# Substitutions in a minibinder against Bowdeniella phosphohistidine phosphatase

The target is a phosphohistidine phosphatase from Bowdeniella, or possibly one domain of it. Its binding site consists largely of loops, flanked by helices, and mixes charged, polar and hydrophobic side chains. The binder is a 64-residue minibinder with three helices.

Target sequence: MEASKLILVRHAKSDWDLVVPDIDRPLASRGRRQAPHTGTWLAEQAFDVDLVALSPALRAQETWRLIATQWDMPAPVRTCEELYTFSGASLKRAIAGIAEAGSVLVVGHNPALEDLATQLTGQAVRMVTSAVAVIEYASSDRWLNDGTLQFCGRPGE

Starting binder sequence: MRRMTKEERLILLLIRLEHNPTEESFFALIDFLQELREDNGGEENEALEAYVRRKWRRFRRRRY

Folding the sequences together gives this model.
């Protein structure tokens, strides 16, 4: 049985000063500097990723675009409407609906990411903007509460 | 393009929560408070986030 990973990425720092609908809120200048560092770190890890799934929120889309300038990986990239959620339970269902096997990277939102990571690993997980949480499973049933937290933090800090 | 201060944003999010208490309005406020903590730091913002999470849990129970 090969191990599989669930790689959770919180979008980078967003621009709360703009008056726009939430889904259209872009990255702040600091967030545009953060995301490439996350990308460089991901490239250094050489994860075998089978799917990249993105929230449709602009801040998640922009985060991935900047990560991808630093990380040339061949996996398909999909925008999944259900990943625009703040609930850990809804996030779990969304990921289960799009990830059938292998390792998945998700760019999404707190508190859903933190709540899900905490549930899956049994330990408190805190994710700042542009942070990565890497959760490993011995098999493809990564939706059981037996994942191992391999890493959590904002790379380059 | 129109911009607002962090204080104005907080007030706006609180008003929206009062008028439209949903999962989305509670959690948008939480998301904002977490990002604000990155700017300002401090335990004050953490306590406010915890308060908002407790308020959501109580609100959700009343609505089933």
């Amino acid at each position: 049985m090969e191990a599989s990973k669930l790689i959770l990425v919180r979008h980078a720092k967003s621009d709360w000063d703009l008056v726009v609908p939430d889904i259209d809120r872009p990255l702040a200048s600091r967030g545009r500097r953060q995301a490439p560092h996350t990308g460089t770190w991901l490239a250094e890890q050489a994860f075998d990723v089978d799917l990249v799934a993105l929230s449709p929120a602009l801040r998640a889309q922009e985060t991935w675009r900047l990560i991808a300038t630093q990380w040339d990986m061949p996996a398909p990239v999909r925008t999944c409407e259900e990943l625009y959620t703040f609930s850990g339970a809804s996030l779990k269902r969304a990921i289960a609906g799009i990830a059938e096997a292998g390792s998945v990277l998700v760019v999404g939102h707190n508190p859903a990411l933190e709540d899900l990571a905490t549930q899956l690993t049994g330990q408190a997980v805190r994710m700042v903007t542009s942070a990565v949480a890497v959760i490993e499973y011995a098999s493809s049933d990564r939706w059981l509460n037996d994942g191992t937290l391999q890493f959590c933090g904002r790379p380059g800090e | 393009m129109r911009r607002m201060t962090k204080e104005e944003r907080l007030i706006l999010l609180l008003i929206r929560l009062e008028h439209n208490p949903t999962e989305e309005s509670f959690f948008a406020l939480i998301d904002f408070l977490q990002e604000l903590r990155e700017d300002n730091g401090g335990e004050e913002n953490e306590a406010l986030e915890a308060y908002v999470r407790r308020k959501w849990r109580r609100f959700r129970r009343r609505r089933y």

Every structure and outcome here comes from computation, not from measured affinities. Each variant is compared with its parent, the best design up to that point. Substitutions always refer to the binder, and those made together share one outcome.

## M1R/F27E/L36F

With M1R/F27E/L36F, predicted binding suffers. In helix 2, E27 still lies against target F86, S87 and P111, but placing a carboxylate on this largely nonpolar patch is probably costly. R1 keeps the N-terminal contact with target L18, and position 36 has no steady partner before or after.

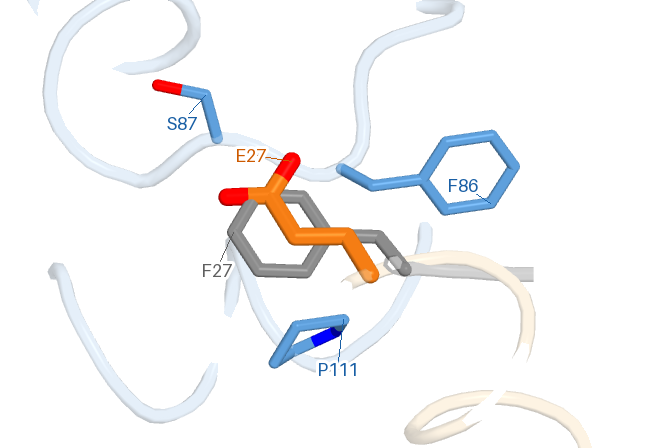
F27E beside target F86, S87 and P111, with the old side chain gray, the new one orange and target residues blue. In every panel, a dashed line is a polar contact in that particular model; the text follows the consensus of the predictions, so the two can differ.

## K6Y/F27K/L36I

The complex with K6Y/F27K/L36I is expected to be far looser than with the parent, and the model cannot place this binder reliably. K6Y removes the helix 1 charge that paired with target D17, while F27K again charges a nonpolar contact. Position 27 may dislike either sign, although the accompanying substitutions could contribute.

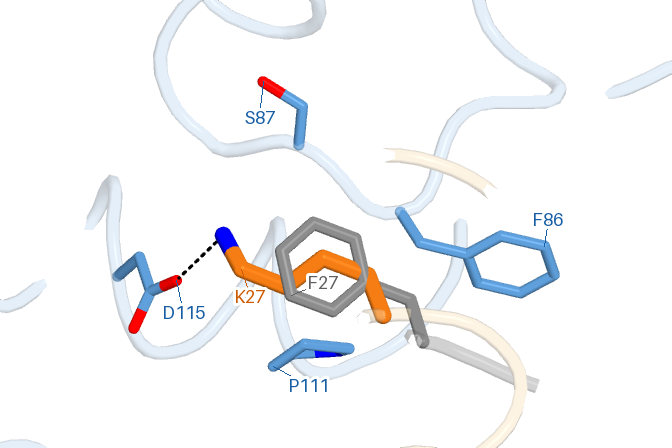
F27K with target F86, S87, P111 and D115.

## E24R/I30Y/R61A

Per the model, E24R/I30Y/R61A probably enhances recognition of the target. In helix 2, I30 touched only target P111, whereas the broader Y30 also reaches F86 and N110. R24 settles against target Y84, and position 61 has no steady contact either way.

Nearby, binder E23 gains hydrogen bonds to target T85 and the F86 backbone, and binder F26 meets the F86 ring. Fuller coverage of this loop plausibly outweighs a few lost polar contacts. This variant becomes the parent.

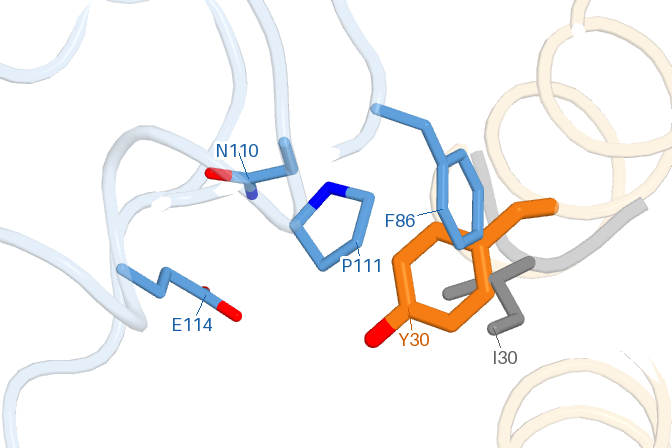
I30Y with target F86, N110, P111 and E114.

## R9M

With R9M alone, modelled binding improves. The helix 1 arginine lay against target W16 and hydrogen-bonded to the backbone of W16 and L18. Methionine gives up those bonds but keeps the ring contact, while binder L12 and L13 now meet target V19 and W16, respectively. A flexible, nonpolar side chain seems to let this helix nestle against the hydrophobic loop. R9M is carried forward.

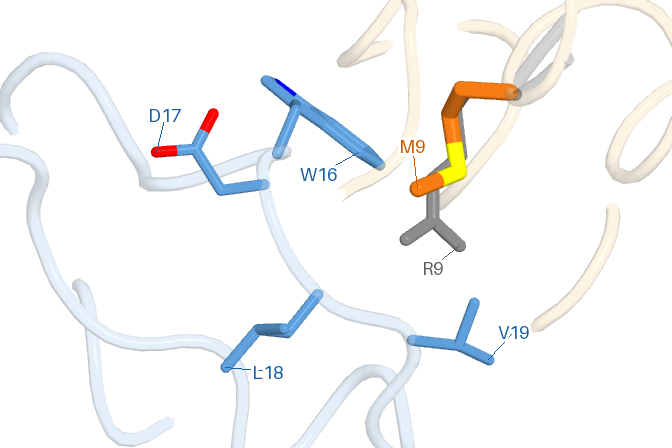
R9M with target W16, D17, L18 and V19.

## R16L/F26M/R53F

The binder bearing R16L/F26M/R53F is predicted to form a much looser complex than the parent. M26 only grazes target F86, where phenylalanine packed ring against ring. In helix 3, F53 exchanges a salt bridge to target D115 for contact with P111, and L16 loses a marginal touch on target V19. The lost aromatic packing and ion pair are both plausible causes.

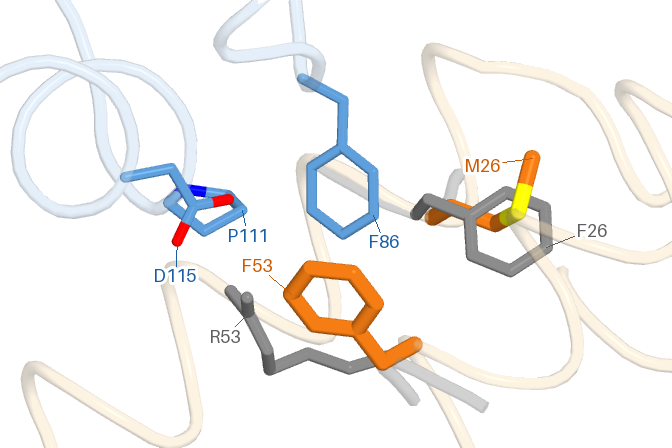
R53F and F26M with target F86, P111 and D115.

## F26Y/F27G/E38Q

The model suggests that F26Y/F27G/E38Q severely impairs recognition. Glycine strips away the helix 2 side chain that covered target Y84, T85, F86 and H109, and Y26 shifts from target F86 to P111. Q38 retains hydrogen bonds to target T129 and forms one with R10, but a neutral amide cannot reproduce glutamate's salt bridges to target R10 and R154.

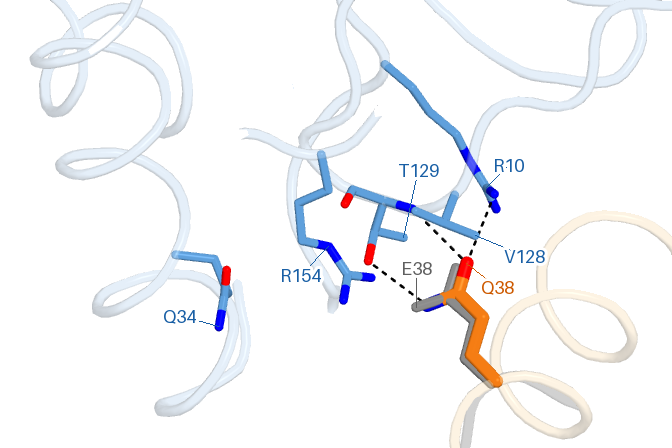
E38Q with target R10, V128, T129 and R154.

## E23L/A28M/Y30L

With E23L/A28M/Y30L, predicted binding falls sharply. Leucine at 23 cannot accept the hydrogen bonds from target T85 and the F86 backbone, and leucine at 30 loses tyrosine's hold on target F86, N110 and P111. M28 reaches target D22, apparently little compensation for loosening two attachments to the F86 loop.

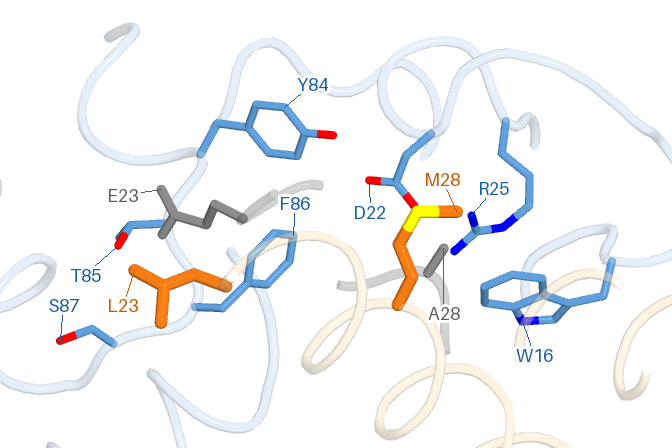
E23L and A28M with target W16, D22, Y84, T85 and F86.

## F26Y/Q34V/E46D

The F26Y/Q34V/E46D complex is likely looser than the parent's in the model. Binder Q34 hydrogen-bonded to target R10 and N110, which valine's short, nonpolar side chain cannot do. In helix 3, D46 loses the salt bridge to target R126, perhaps for lack of reach. Y26 again largely gives up target F86.

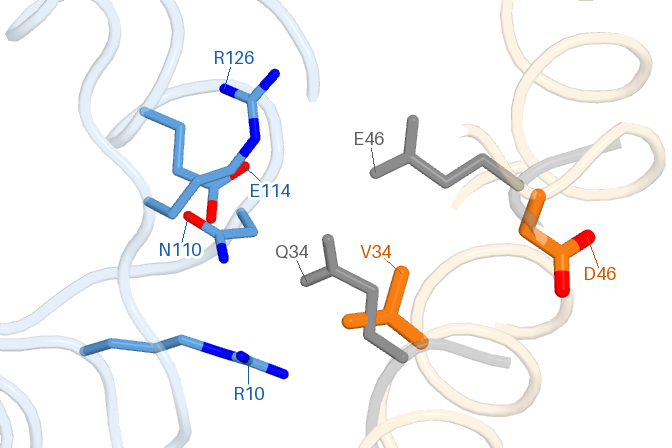
Q34V and E46D with target R10, N110, E114 and R126.

## R2L/E46A/R53Q

Per the model, R2L/E46A/R53Q probably weakens recognition. Near the N-terminus, L2 gains packing and a backbone hydrogen bond with target V19. Helix 3, however, loses two salt bridges, from position 46 to target R126 and from 53 to target D115. The gain in the tail seems insufficient to offset them.

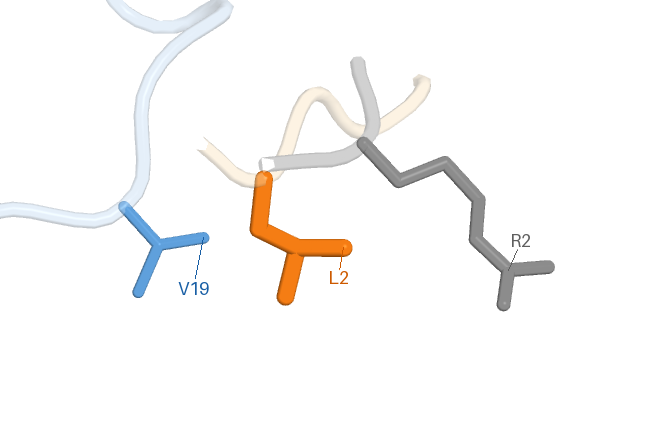
R2L with target V19.

## R3Y/F26D/E38D

With R3Y/F26D/E38D, predicted binding deteriorates greatly, and no dependable binding geometry emerges. Y3 cannot form arginine's salt bridge to target D17, and D26 replaces the ring facing target F86 with a charge. D38 stays acidic but may be too short to span target R10, R154 and T129. Without a reliable structure, these explanations remain tentative.

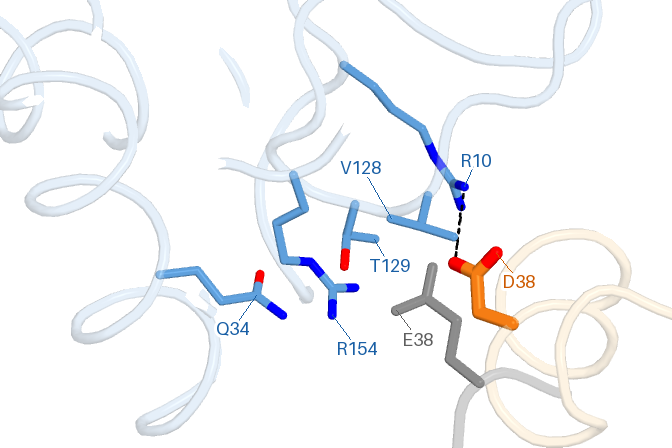
E38D with target R10, V128, T129 and R154.

## M4L/D31E/W56Y

The modelled complex with M4L/D31E/W56Y is likely about as tight as the parent's. L4 preserves methionine's contacts with target D17 and V19, and Y56 in helix 3 rests on target F86 as tryptophan did. The longer E31 loses salt bridges to target R10 and R25, keeps R59 and H11, and adds a hydrogen bond to H109. These conservative changes appear to balance, and the parent stays.

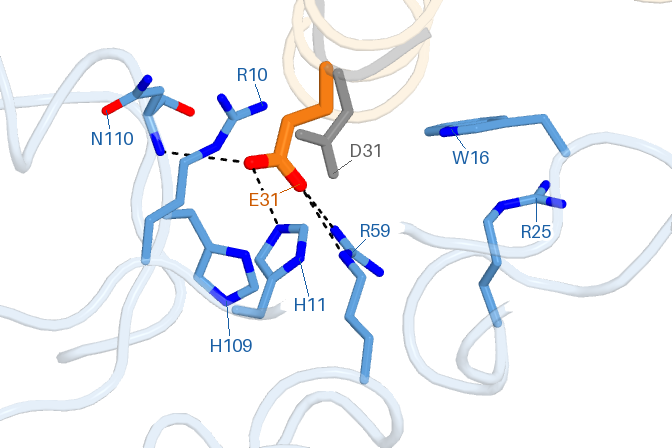
D31E with target R10, H11, W16, R25, R59 and H109.

## R24Q/F26H/F27Y

The model indicates that R24Q/F26H/F27Y probably impairs recognition. Q24 keeps target Y84 but loses I23, and H26 offers target F86 a smaller, more polar ring. Y27 gains a hydrogen bond to the target Y84 backbone while losing H109. Added polarity may suit this patch poorly, even when it brings a new bond.

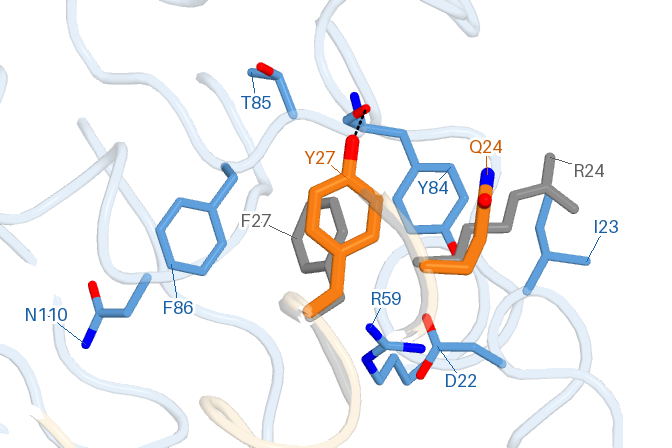
F27Y and R24Q with target I23, Y84, T85 and F86.

## F27I/F32Y/W56Y

With F27I/F32Y/W56Y, predicted binding improves. I27 touches the same target residues as phenylalanine (Y84, T85, F86 and H109), so an aromatic ring appears unnecessary here. Y32 stays on target W16, and Y56 adds target S87 to its F86 contact. Binder R16 also gains a hydrogen bond to the target V20 backbone.

These modest changes do not clearly explain the gain, and W56Y has also appeared in a neutral variant. All three substitutions enter the parent.

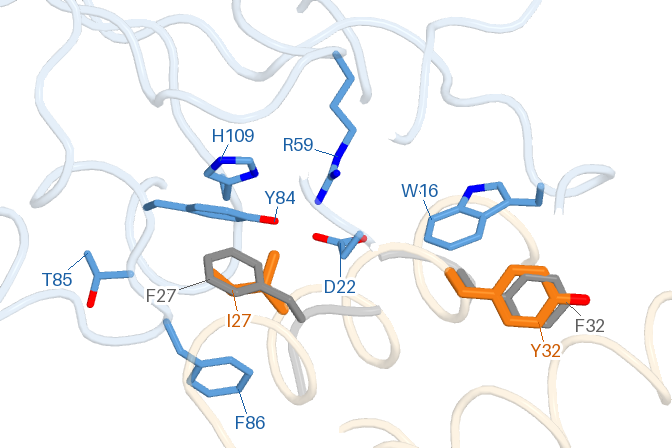
F27I and F32Y with target W16, Y84, T85, F86 and H109.

## Y30L/E35R/Y56F

The binder bearing Y30L/E35R/Y56F is expected to bind far more loosely than the parent, and its placement is uncertain. In helix 2, E35 paired with target K13 and hydrogen-bonded to S14 and W16, so arginine there probably brings repulsion. Y30L again removes the ring spanning target F86, N110 and P111, while Y56F deletes only a hydroxyl.

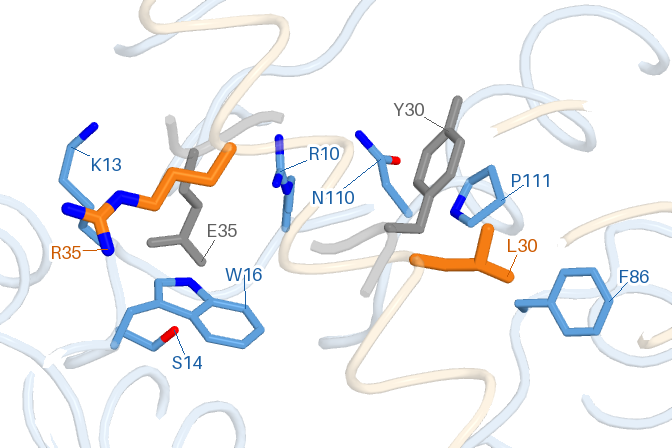
E35R and Y30L with target K13, S14, W16, F86, N110 and P111.

## L13P/R24Y/R53Y

Per the model, L13P/R24Y/R53Y probably diminishes recognition. Proline loses leucine's contact with target W16 and may distort helix 1, whose L12 and R16 also let go of the target. Y24 retains target Y84 but not I23. Y53 preserves packing on target F86 and P111, but reduces the D115 salt bridge to a hydrogen bond.

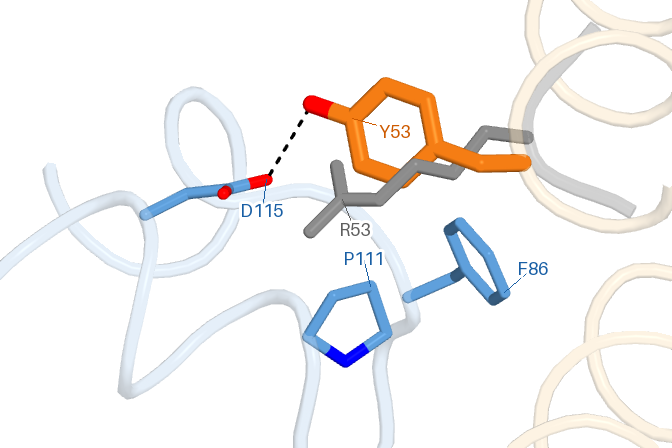
R53Y with target F86, P111 and D115.

## R16S/E23N/R53F

With R16S/E23N/R53F, modelled binding suffers. The shorter S16 loses the hydrogen bond to the target V20 backbone, and N23 loses those to target T85 and F86. F53 keeps arginine's packing but cannot pair with target D115. Every variant replacing R53 fares worse, suggesting that its charge matters, though none tests it alone.

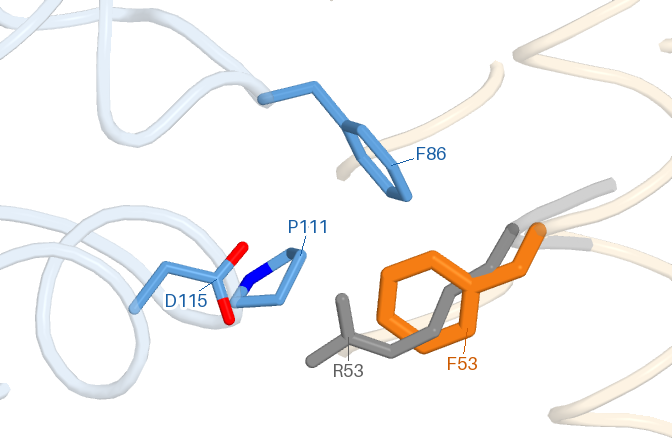
R53F with target F86, P111 and D115.

## The best design

The best design carries R9M/E24R/F27I/I30Y/F32Y/W56Y/R61A. Its predicted binding is far better than that of the starting binder, and its interface is modelled with confidence.

Final binder sequence: MRRMTKEEMLILLLIRLEHNPTERSFIALYDYLQELREDNGGEENEALEAYVRRKYRRFRARRY

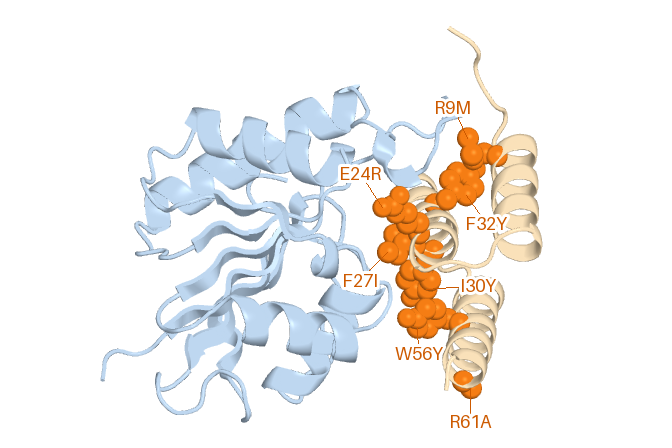
The whole final complex, with the target pale blue, the binder pale orange and side chains that differ from the start as orange spheres.

## What this target wants from a binder

The predictions favor two well-packed hydrophobic patches. Around target F86 and P111, they prefer phenylalanine at binder position 26, a nonpolar side chain such as isoleucine at 27, and tyrosine at 30, with Y56 alongside. Around target W16 and V19, they favor binder M9, L12 and L13, plus an aromatic at 32. Only R9M is tested alone, so the other preferences are inferred from combined substitutions and contacts.

Between and around these patches, the predictions favor matched polar partners. Binder position 31 suits an acid facing target R59, E35 pairs with target K13, and E38 bridges target R10 and R154. Binder E23 and Q34 supply hydrogen bonds, R24 covers target I23 and Y84, and R53 pairs with target D115.

On this predicted evidence, avoid charges at binder positions 26 and 27, glycine at 27, leucine at 30 and proline within helix 1. Also avoid reversing the charge at 35, shortening or neutralizing E38, and neutralizing R53.